# Mutating a nanobody against an SRPBCC family protein

The target is an SRPBCC family protein from Alphaproteobacteria.

Target sequence: MAAAAARSTSPFEIRHAVTIAAPPEAVFDYVTNPKSWPEWLPSSHALECDDRPMGFGDTFHEHWSTRSGPVDLDWLVIACDRPLLWIGLTQTSFMGPVVVHYTFEAVDDGTRFTRILRNPARPKPPTAEMIERMSTEAELGLGNIKRIVERR

Starting nanobody, numbered sequentially along the chain: EVQLQASGGGFVQPGGSLRLSCAASGATSSIARIGWFRQAPGKEREFVSAIDVGDPSKHYYADSVKGRFTISRDNSKNTVYLQMNSLRAEDTATYYCAWIEYAYPYIDEDYWGQGTQVTVSS

In silico complex, binder last:
Amino acid sequence: MAAAAARSTSPFEIRHAVTIAAPPEAVFDYVTNPKSWPEWLPSSHALECDDRPMGFGDTFHEHWSTRSGPVDLDWLVIACDRPLLWIGLTQTSFMGPVVVHYTFEAVDDGTRFTRILRNPARPKPPTAEMIERMSTEAELGLGNIKRIVERR
Amino acid sequence: EVQLQASGGGFVQPGGSLRLSCAASGATSSIARIGWFRQAPGKEREFVSAIDVGDPSKHYYADSVKGRFTISRDNSKNTVYLQMNSLRAEDTATYYCAWIEYAYPYIDEDYWGQGTQVTVSS
Repeated sequence: MAAAAARSTSPFEIRHAVTIAAPPEAVFDYVTNPKSWPEWLPSSHALECDDRPMGFGDTFHEHWSTRSGPVDLDWLVIACDRPLLWIGLTQTSFMGPVVVHYTFEAVDDGTRFTRILRNPARPKPPTAEMIERMSTEAELGLGNIKRIVERR
Repeated sequence: EVQLQASGGGFVQPGGSLRLSCAASGATSSIARIGWFRQAPGKEREFVSAIDVGDPSKHYYADSVKGRFTISRDNSKNTVYLQMNSLRAEDTATYYCAWIEYAYPYIDEDYWGQGTQVTVSS
């Protein structure tokens, strides 16, 4: 029997944004359909879901293949206000909850899409090197979203 | 700096068993997942098994070892064991344990040290 100990946490949040020449509805419907995620994420992800945008209360499953082994995630959509806001939550046994929080703001030239990643109960802060890598990968992914949505 | 020490390797005949241990020194206070990896000469490192520190009921195995290997954790420490049964020649490798940290959805980082040799030979 393991001794129960209070978990120390280092809440973490990072955000990235891109302006996409498309209406908010088009951006929303693309990124909130988890079948799109393997198309724009640089890493290896596979999604088990219907081929449609996920709405409030919907669940879906993600297989994240890492070089250090598999990570399987069960997602719940905890907020959805199309085309403005989308929030997904997954519980993990190794980082606590992970929250993805999308916002979509109509602007003169299309949509400002902001993606916020949160680890409110992360056990240990990411290193500066990890944060730099996250930002590089995020910029690639957001750039992919922009390219794909703008071609439609 | 996190250092991990794998031990318990040795020489065994096909069908035999070994139990590996993984102990950490310089430990972090927050370790998300502990895993076992192996590398045979001339091959890339491959995943063998992992266990979540925060939920030890969550175990993961490579297909090649399912049913033969069992990962477990000492409830009082960050010490992890790999029970290897029904060993085969293809299990011959240097075995490493690692602390694995994630930054979803992009990053996994691992920390490991010296491995332990497992040799399965008739």

All structures here are predicted, and each mutation's effect is inferred from the modelled interface, not measured.

## Design 1: lysine in place of Glu101, phenylalanine in place of Tyr104

Both positions lie in the nanobody's CDR3 loop. Glu101 forms a salt bridge with target Lys124, while Tyr104 hydrogen-bonds to target Glu62 and rests against Trp64, Leu73, Trp75, Met95 and Val98.

Computed binding falls sharply from that of the parent, the best design so far, and no reliable pose emerges. Setting lysine opposite lysine could be responsible, as could losing the tyrosine hydroxyl.

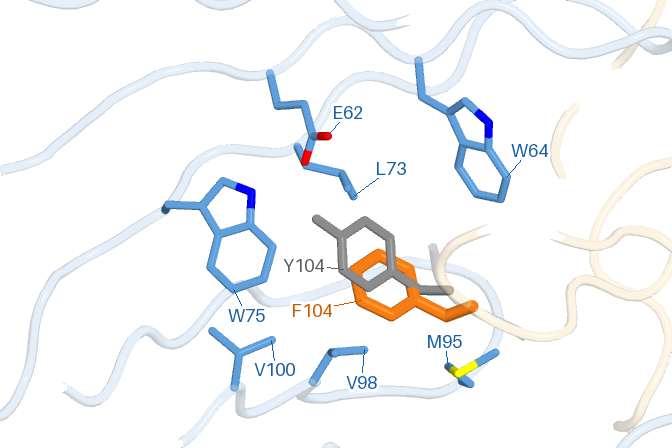
Phenylalanine in place of Tyr104 near target Glu62, Trp64 and Trp75, with the old side chain gray, the new one orange and target residues blue. Only one of the repeated predictions is pictured each time, with dashes for its possible hydrogen bonds; the discussion ignores those that don't recur across predictions.

## Design 2: leucine in place of Asp52

Asp52, in CDR2, hydrogen-bonds to Ser93 in a target loop and lies against Phe94.

The modelled interaction gets weaker. Leucine only grazes Ser93, and nanobody Tyr104 loses its hold on target Glu62. The site probably prefers a small polar group that can accept the serine's hydrogen bond.

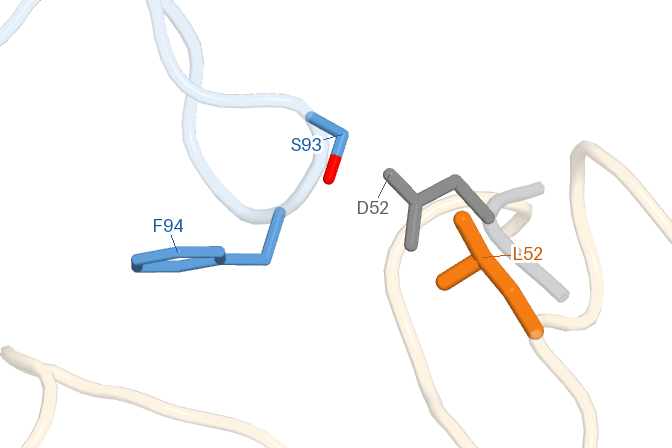
Leucine in place of Asp52, beside target Ser93 and Phe94.

## Design 3: serine in place of Tyr106

In CDR3, Tyr106 touches target Pro42, Met134, Glu137 and Ala138 and hydrogen-bonds to Arg115.

This design ranks level with the parent. Serine keeps only the contact with Glu137, so the large ring seems dispensable despite its reach.

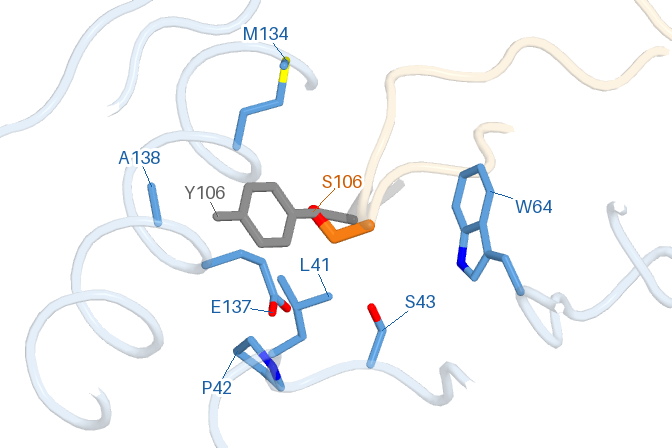
Serine in place of Tyr106, with target Pro42, Met134, Glu137 and Ala138.

## Design 4: methionine in place of Tyr102

Tyr102 of CDR3 lies against target Trp64, Thr66, Val71, Phe94 and Met95, and its backbone hydrogen-bonds to Arg122.

Computed binding hardly moves. Methionine still reaches Trp64, Val71 and Phe94, suggesting that a flexible nonpolar chain can cover enough of this greasy patch.

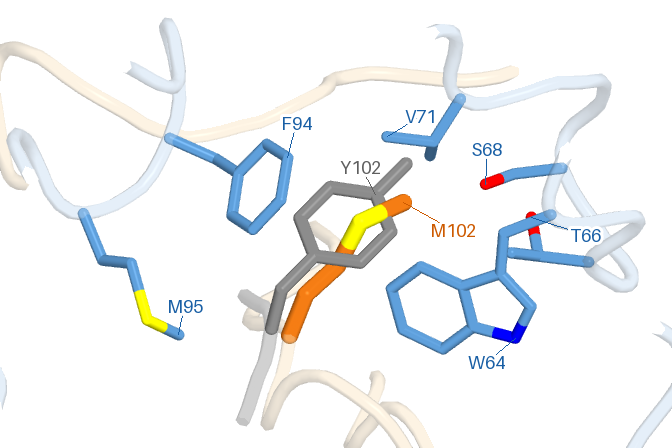
Methionine in place of Tyr102, among target Trp64, Val71 and Phe94.

## Design 5: phenylalanine in place of Pro105

Pro105, in CDR3, touches target Leu41 and makes backbone hydrogen bonds to Ser43 and His45.

The ranking is essentially unchanged. Phenylalanine settles against target Trp64, Val71, Leu73, Trp75, Met95 and Val98, largely the surface that nanobody Tyr104 covers in the parent. Tyr104 loses its bond to Glu62 and meets Leu117, so the loop appears to trade contacts without net profit.

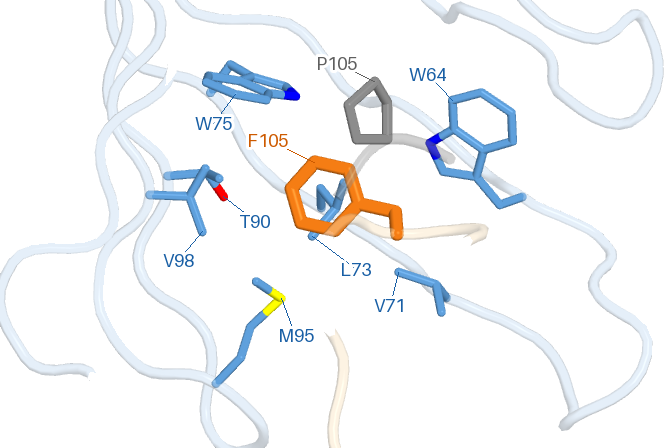
Phenylalanine in place of Pro105, with target Trp64, Leu73, Trp75 and Met95.

## Design 6: isoleucine in place of Tyr102, leucine in place of Tyr104

These CDR3 tyrosines share the target's hydrophobic surface around Trp64 and Met95, and Tyr104 also bonds to Glu62.

Computed binding goes down. Isoleucine touches only target Trp64 and Phe94, and leucine only Trp64 and Val98. Since position 102 tolerates methionine, suspicion falls on Leu104 or on losing both rings together, though neither mutation is tested alone.

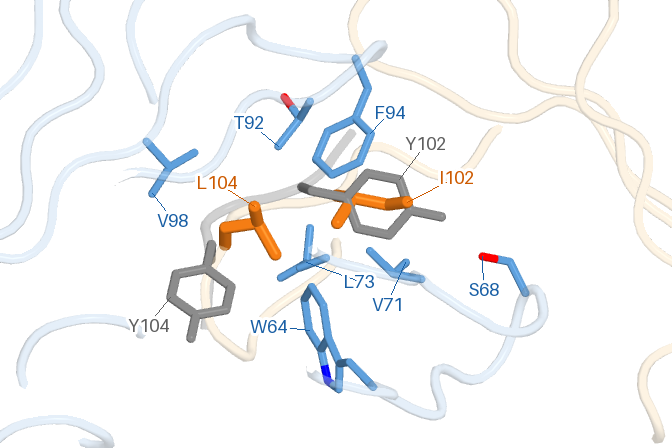
Isoleucine in place of Tyr102 and leucine in place of Tyr104, near target Trp64, Phe94 and Val98.

## Design 7: threonine in place of Tyr102

This mutation shortens the CDR3 side chain that spans the target from Trp64 and Thr66 to Phe94 and Met95.

The modelled interaction holds steady. Threonine retains Trp64, Phe94 and Met95, while nanobody Glu109 gains a salt bridge to target Arg122 and Tyr111 a hydrogen bond to Lys124. These may offset the smaller contact area.

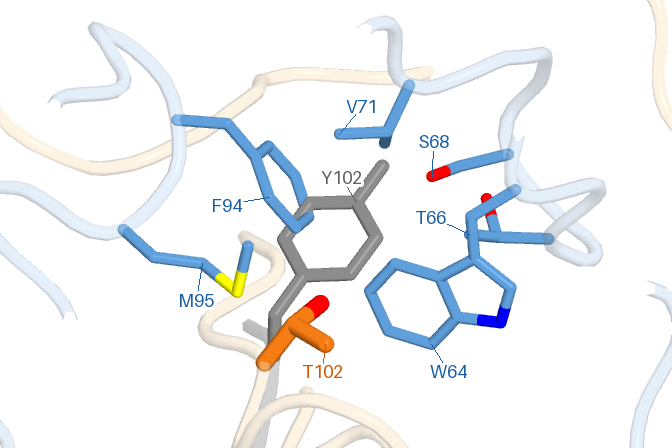
Threonine in place of Tyr102, with target Trp64, Phe94 and Met95.

## Design 8: proline in place of Ala103

Ala103, in CDR3, touches Met134 on a target helix.

The design ranks worse. Proline meets target Met130 instead, and backbone hydrogen bonds from nanobody Tyr102 to target Arg122 and from Pro105 to His45 disappear. Proline's rigid ring probably distorts this stretch of the loop.

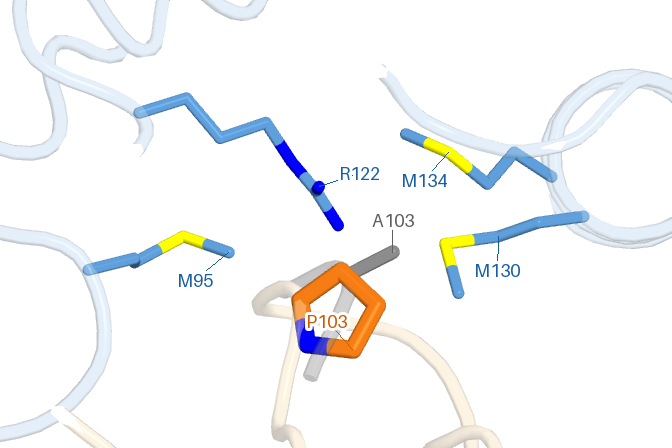
Proline in place of Ala103, near target Met130 and Met134.

## Design 9: arginine in place of Lys58

Lys58 sits in CDR2 and just brushes target Ser93.

Computed binding stays about where it was. Arginine finds no lasting partner, as might be expected of a swap that preserves charge at the interface's edge.

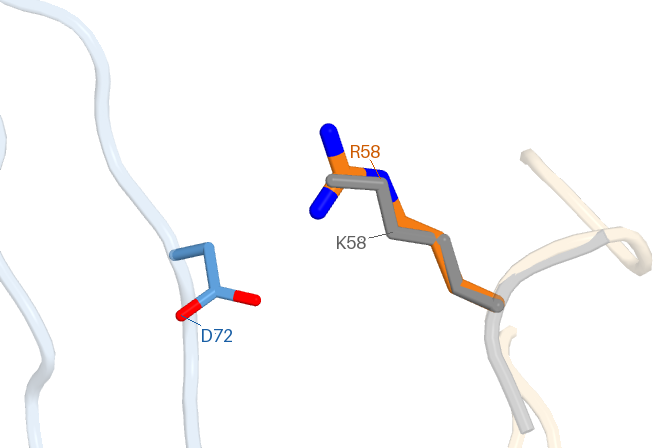
Arginine in place of Lys58, with the old nanobody overlaid on the new pose and target Asp72 shown.

## Design 10: glutamate in place of Tyr106, valine in place of Ile107

In CDR3, Tyr106 reaches target Pro42, Arg115 and the helix around Glu137. Ile107 lies on that helix's Met130, Arg133 and Met134.

The modelled interaction gets stronger, and this design becomes the parent. Valine keeps isoleucine's partners, while glutamate lies against target Ser43, Trp64 and Thr66 and bonds through its backbone to Arg133. Nanobody Tyr104 trades target Glu62 for Arg115 and Leu117, and Pro105 meets Trp64.

A better seating of the whole loop may explain the gain, which cannot be assigned to either mutation. Merely removing the ring, with serine, brings no benefit.

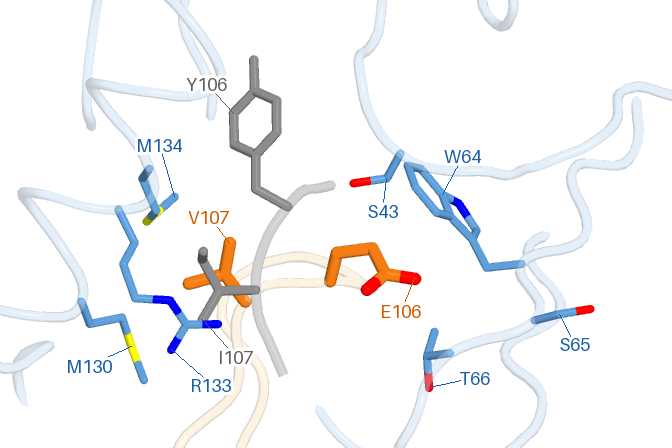
Glutamate in place of Tyr106 and valine in place of Ile107, with target Ser43, Trp64, Thr66, Met130, Arg133 and Met134.

## Design 11: threonine in place of Tyr102

In the new parent, Tyr102 touches target Val71, Phe94 and Met95 and retains its backbone bond to Arg122.

Computed binding drops. Threonine touches only Phe94, and nanobody Tyr104 loses its bond to target Arg115. The rearranged loop seems to depend more on this ring: a mutation tolerated in one parent can be costly in another.

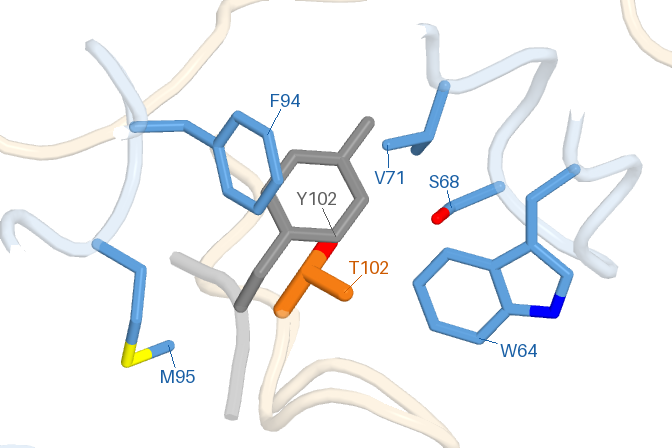
Threonine in place of Tyr102, near target Val71, Phe94 and Met95.

## Design 12: leucine in place of Ile31

Ile31, in CDR1, rests on target loop residues Met95, Gly96 and Pro123.

This design ranks better, and Leu31 is carried forward. Leucine keeps those partners and adds Phe94 and Ala121, while the backbone of nanobody Ala103 gains a hydrogen bond to target Asn119. Branching farther from the backbone probably lets leucine fit more snugly between the loops.

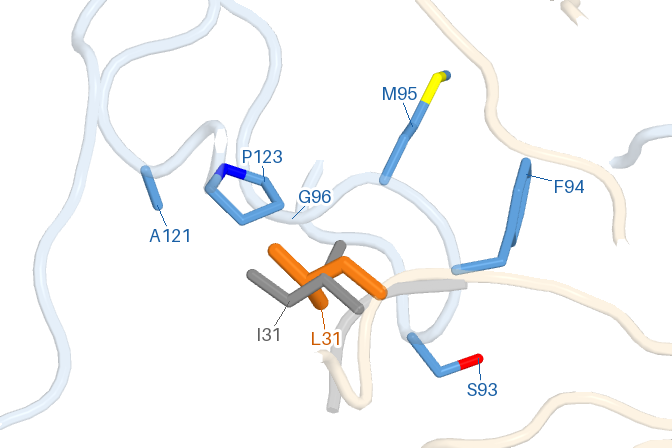
Leucine in place of Ile31, among target Phe94, Met95, Gly96, Ala121 and Pro123.

## Design 13: glutamate in place of Arg33, phenylalanine in place of Tyr104

Arg33 of CDR1 hydrogen-bonds to the backbone of target Pro70 and leans on Phe94. Tyr104 now touches target Trp64 and Leu117 and bonds to Arg115.

The modelled interaction becomes far weaker, with no dependable pose. Glutamate cannot donate a hydrogen bond to a backbone carbonyl, and phenylalanine has no hydroxyl for Arg115. As in design 1, Phe104 accompanies a charge reversal, so its own cost remains unknown.

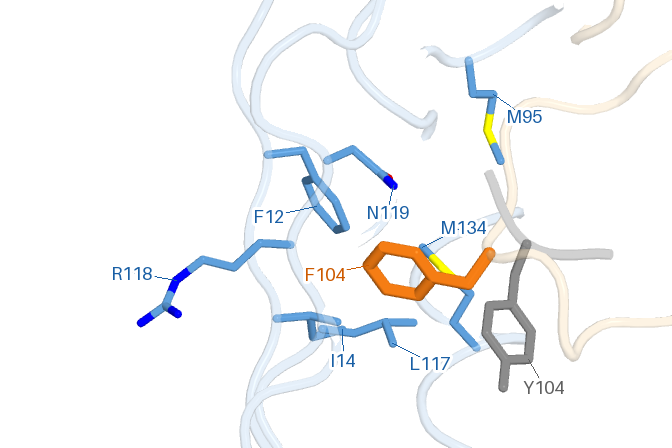
Phenylalanine in place of Tyr104, near target Met95, Leu117 and Asn119.

## Design 14: phenylalanine in place of Tyr111

Tyr111, at the end of CDR3, hydrogen-bonds to target Lys124.

The ranking shows no real change. Phenylalanine scarcely reaches Lys124, but nanobody Asp108 and Asp110 gain salt bridges to target Arg67. The lost bond may be worth little, or these may compensate.

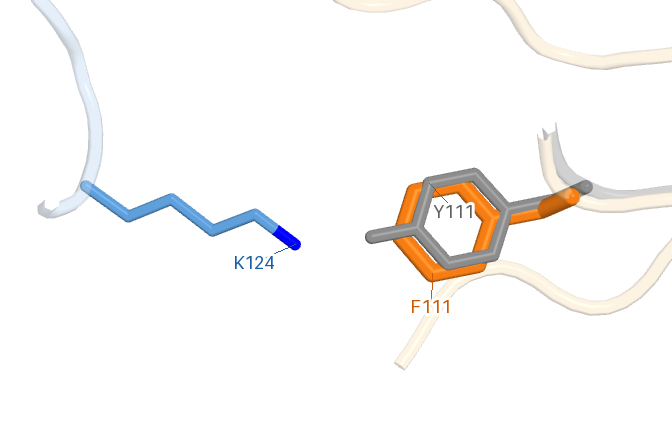
Phenylalanine in place of Tyr111, beside target Lys124.

## Design 15: glutamate in place of Asp108

Asp108, in CDR3, hydrogen-bonds to target Ser68 and, through its backbone, to Arg133.

Computed binding is much the same. Glutamate keeps both bonds and adds a salt bridge to Arg67. Either acid seems to serve, perhaps because the extra bridge must pay for ordering a longer side chain.

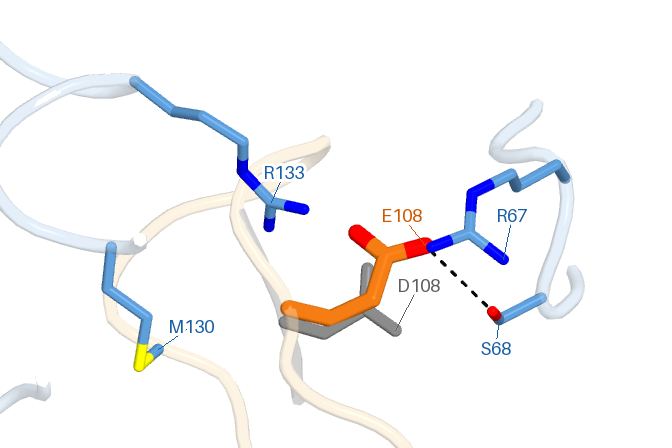
Glutamate in place of Asp108, with target Arg67, Ser68 and Arg133.

## Design 16: leucine in place of Asp110

In the current parent, Asp110 of CDR3 makes only glancing contact with target Ser68.

Computed binding goes up, and Leu110 joins the parent. Leucine itself merely skims target Arg67 and Ser68, but nanobody Asp108 gains salt bridges to Arg67 and Arg133. The benefit is probably indirect: removing a nearby negative charge may free Asp108 to engage both arginines.

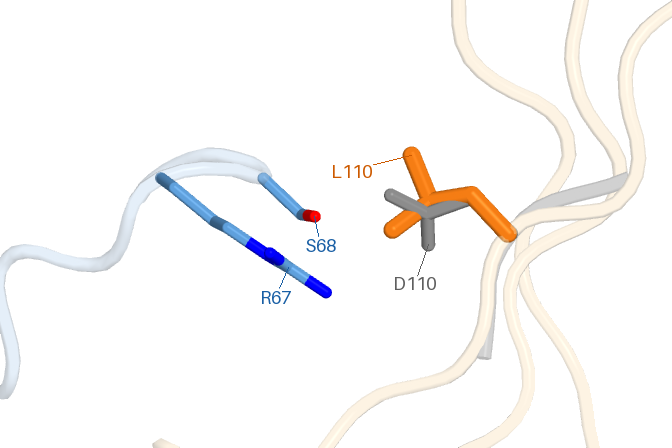
Leucine in place of Asp110, near target Arg67 and Ser68.

## Design 17: tryptophan in place of Thr28

Thr28, in CDR1, lightly touches Ala5 near the target's N-terminus.

The modelled interaction is neither stronger nor weaker. Tryptophan makes no consistent target contact, so its bulk apparently goes unused.

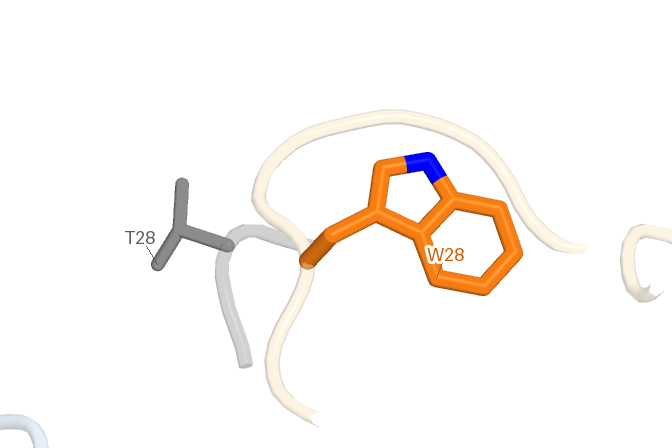
Tryptophan in place of Thr28, with no target residue close enough to draw.

## The resulting nanobody

Design 16 is the best overall, carrying Leu31, Glu106, Val107 and Leu110. It ranks far better than the starting nanobody, and its interface is predicted with confidence.

Final sequence: EVQLQASGGGFVQPGGSLRLSCAASGATSSLARIGWFRQAPGKEREFVSAIDVGDPSKHYYADSVKGRFTISRDNSKNTVYLQMNSLRAEDTATYYCAWIEYAYPEVDELYWGQGTQVTVSS

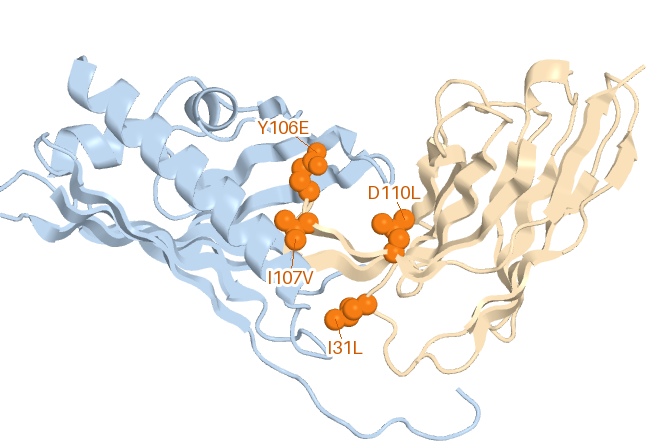
The final complex, with the target pale blue, the nanobody pale orange and the mutated side chains as orange spheres.

## What the predictions favor against this target

CDR3 carries most of the modelled interface. The predictions favor tyrosine at 102 against target Phe94 and Met95, especially once the loop has rearranged. Tyr104 and Pro105 cover target Trp64, with the tyrosine also bonding to Arg115; every design replacing Tyr104 ranks worse, though always with a second mutation. Glu106 and Val107 are favored as a pair, the valine supplying a nonpolar contact with the target's helical Met130 and Met134.

Around this core, the models favor an acid at 108 facing target Arg67, Ser68 and Arg133, with leucine preferred to aspartate at 110. Leucine at 31 suits target Met95 and Gly96, and aspartate at 52 suits Ser93. Nanobody Arg33 and Glu101 retain their links to target Pro70 and Lys124, while framework Phe37 and Phe47 cover target Ser68.

The predictions argue against proline at 103, leucine at 52, threonine at 102 in the rearranged loop, and charge reversal at 33 or 101 combined with Phe104. The mutations tried at peripheral positions 28, 58 and 111 offer no computed gain.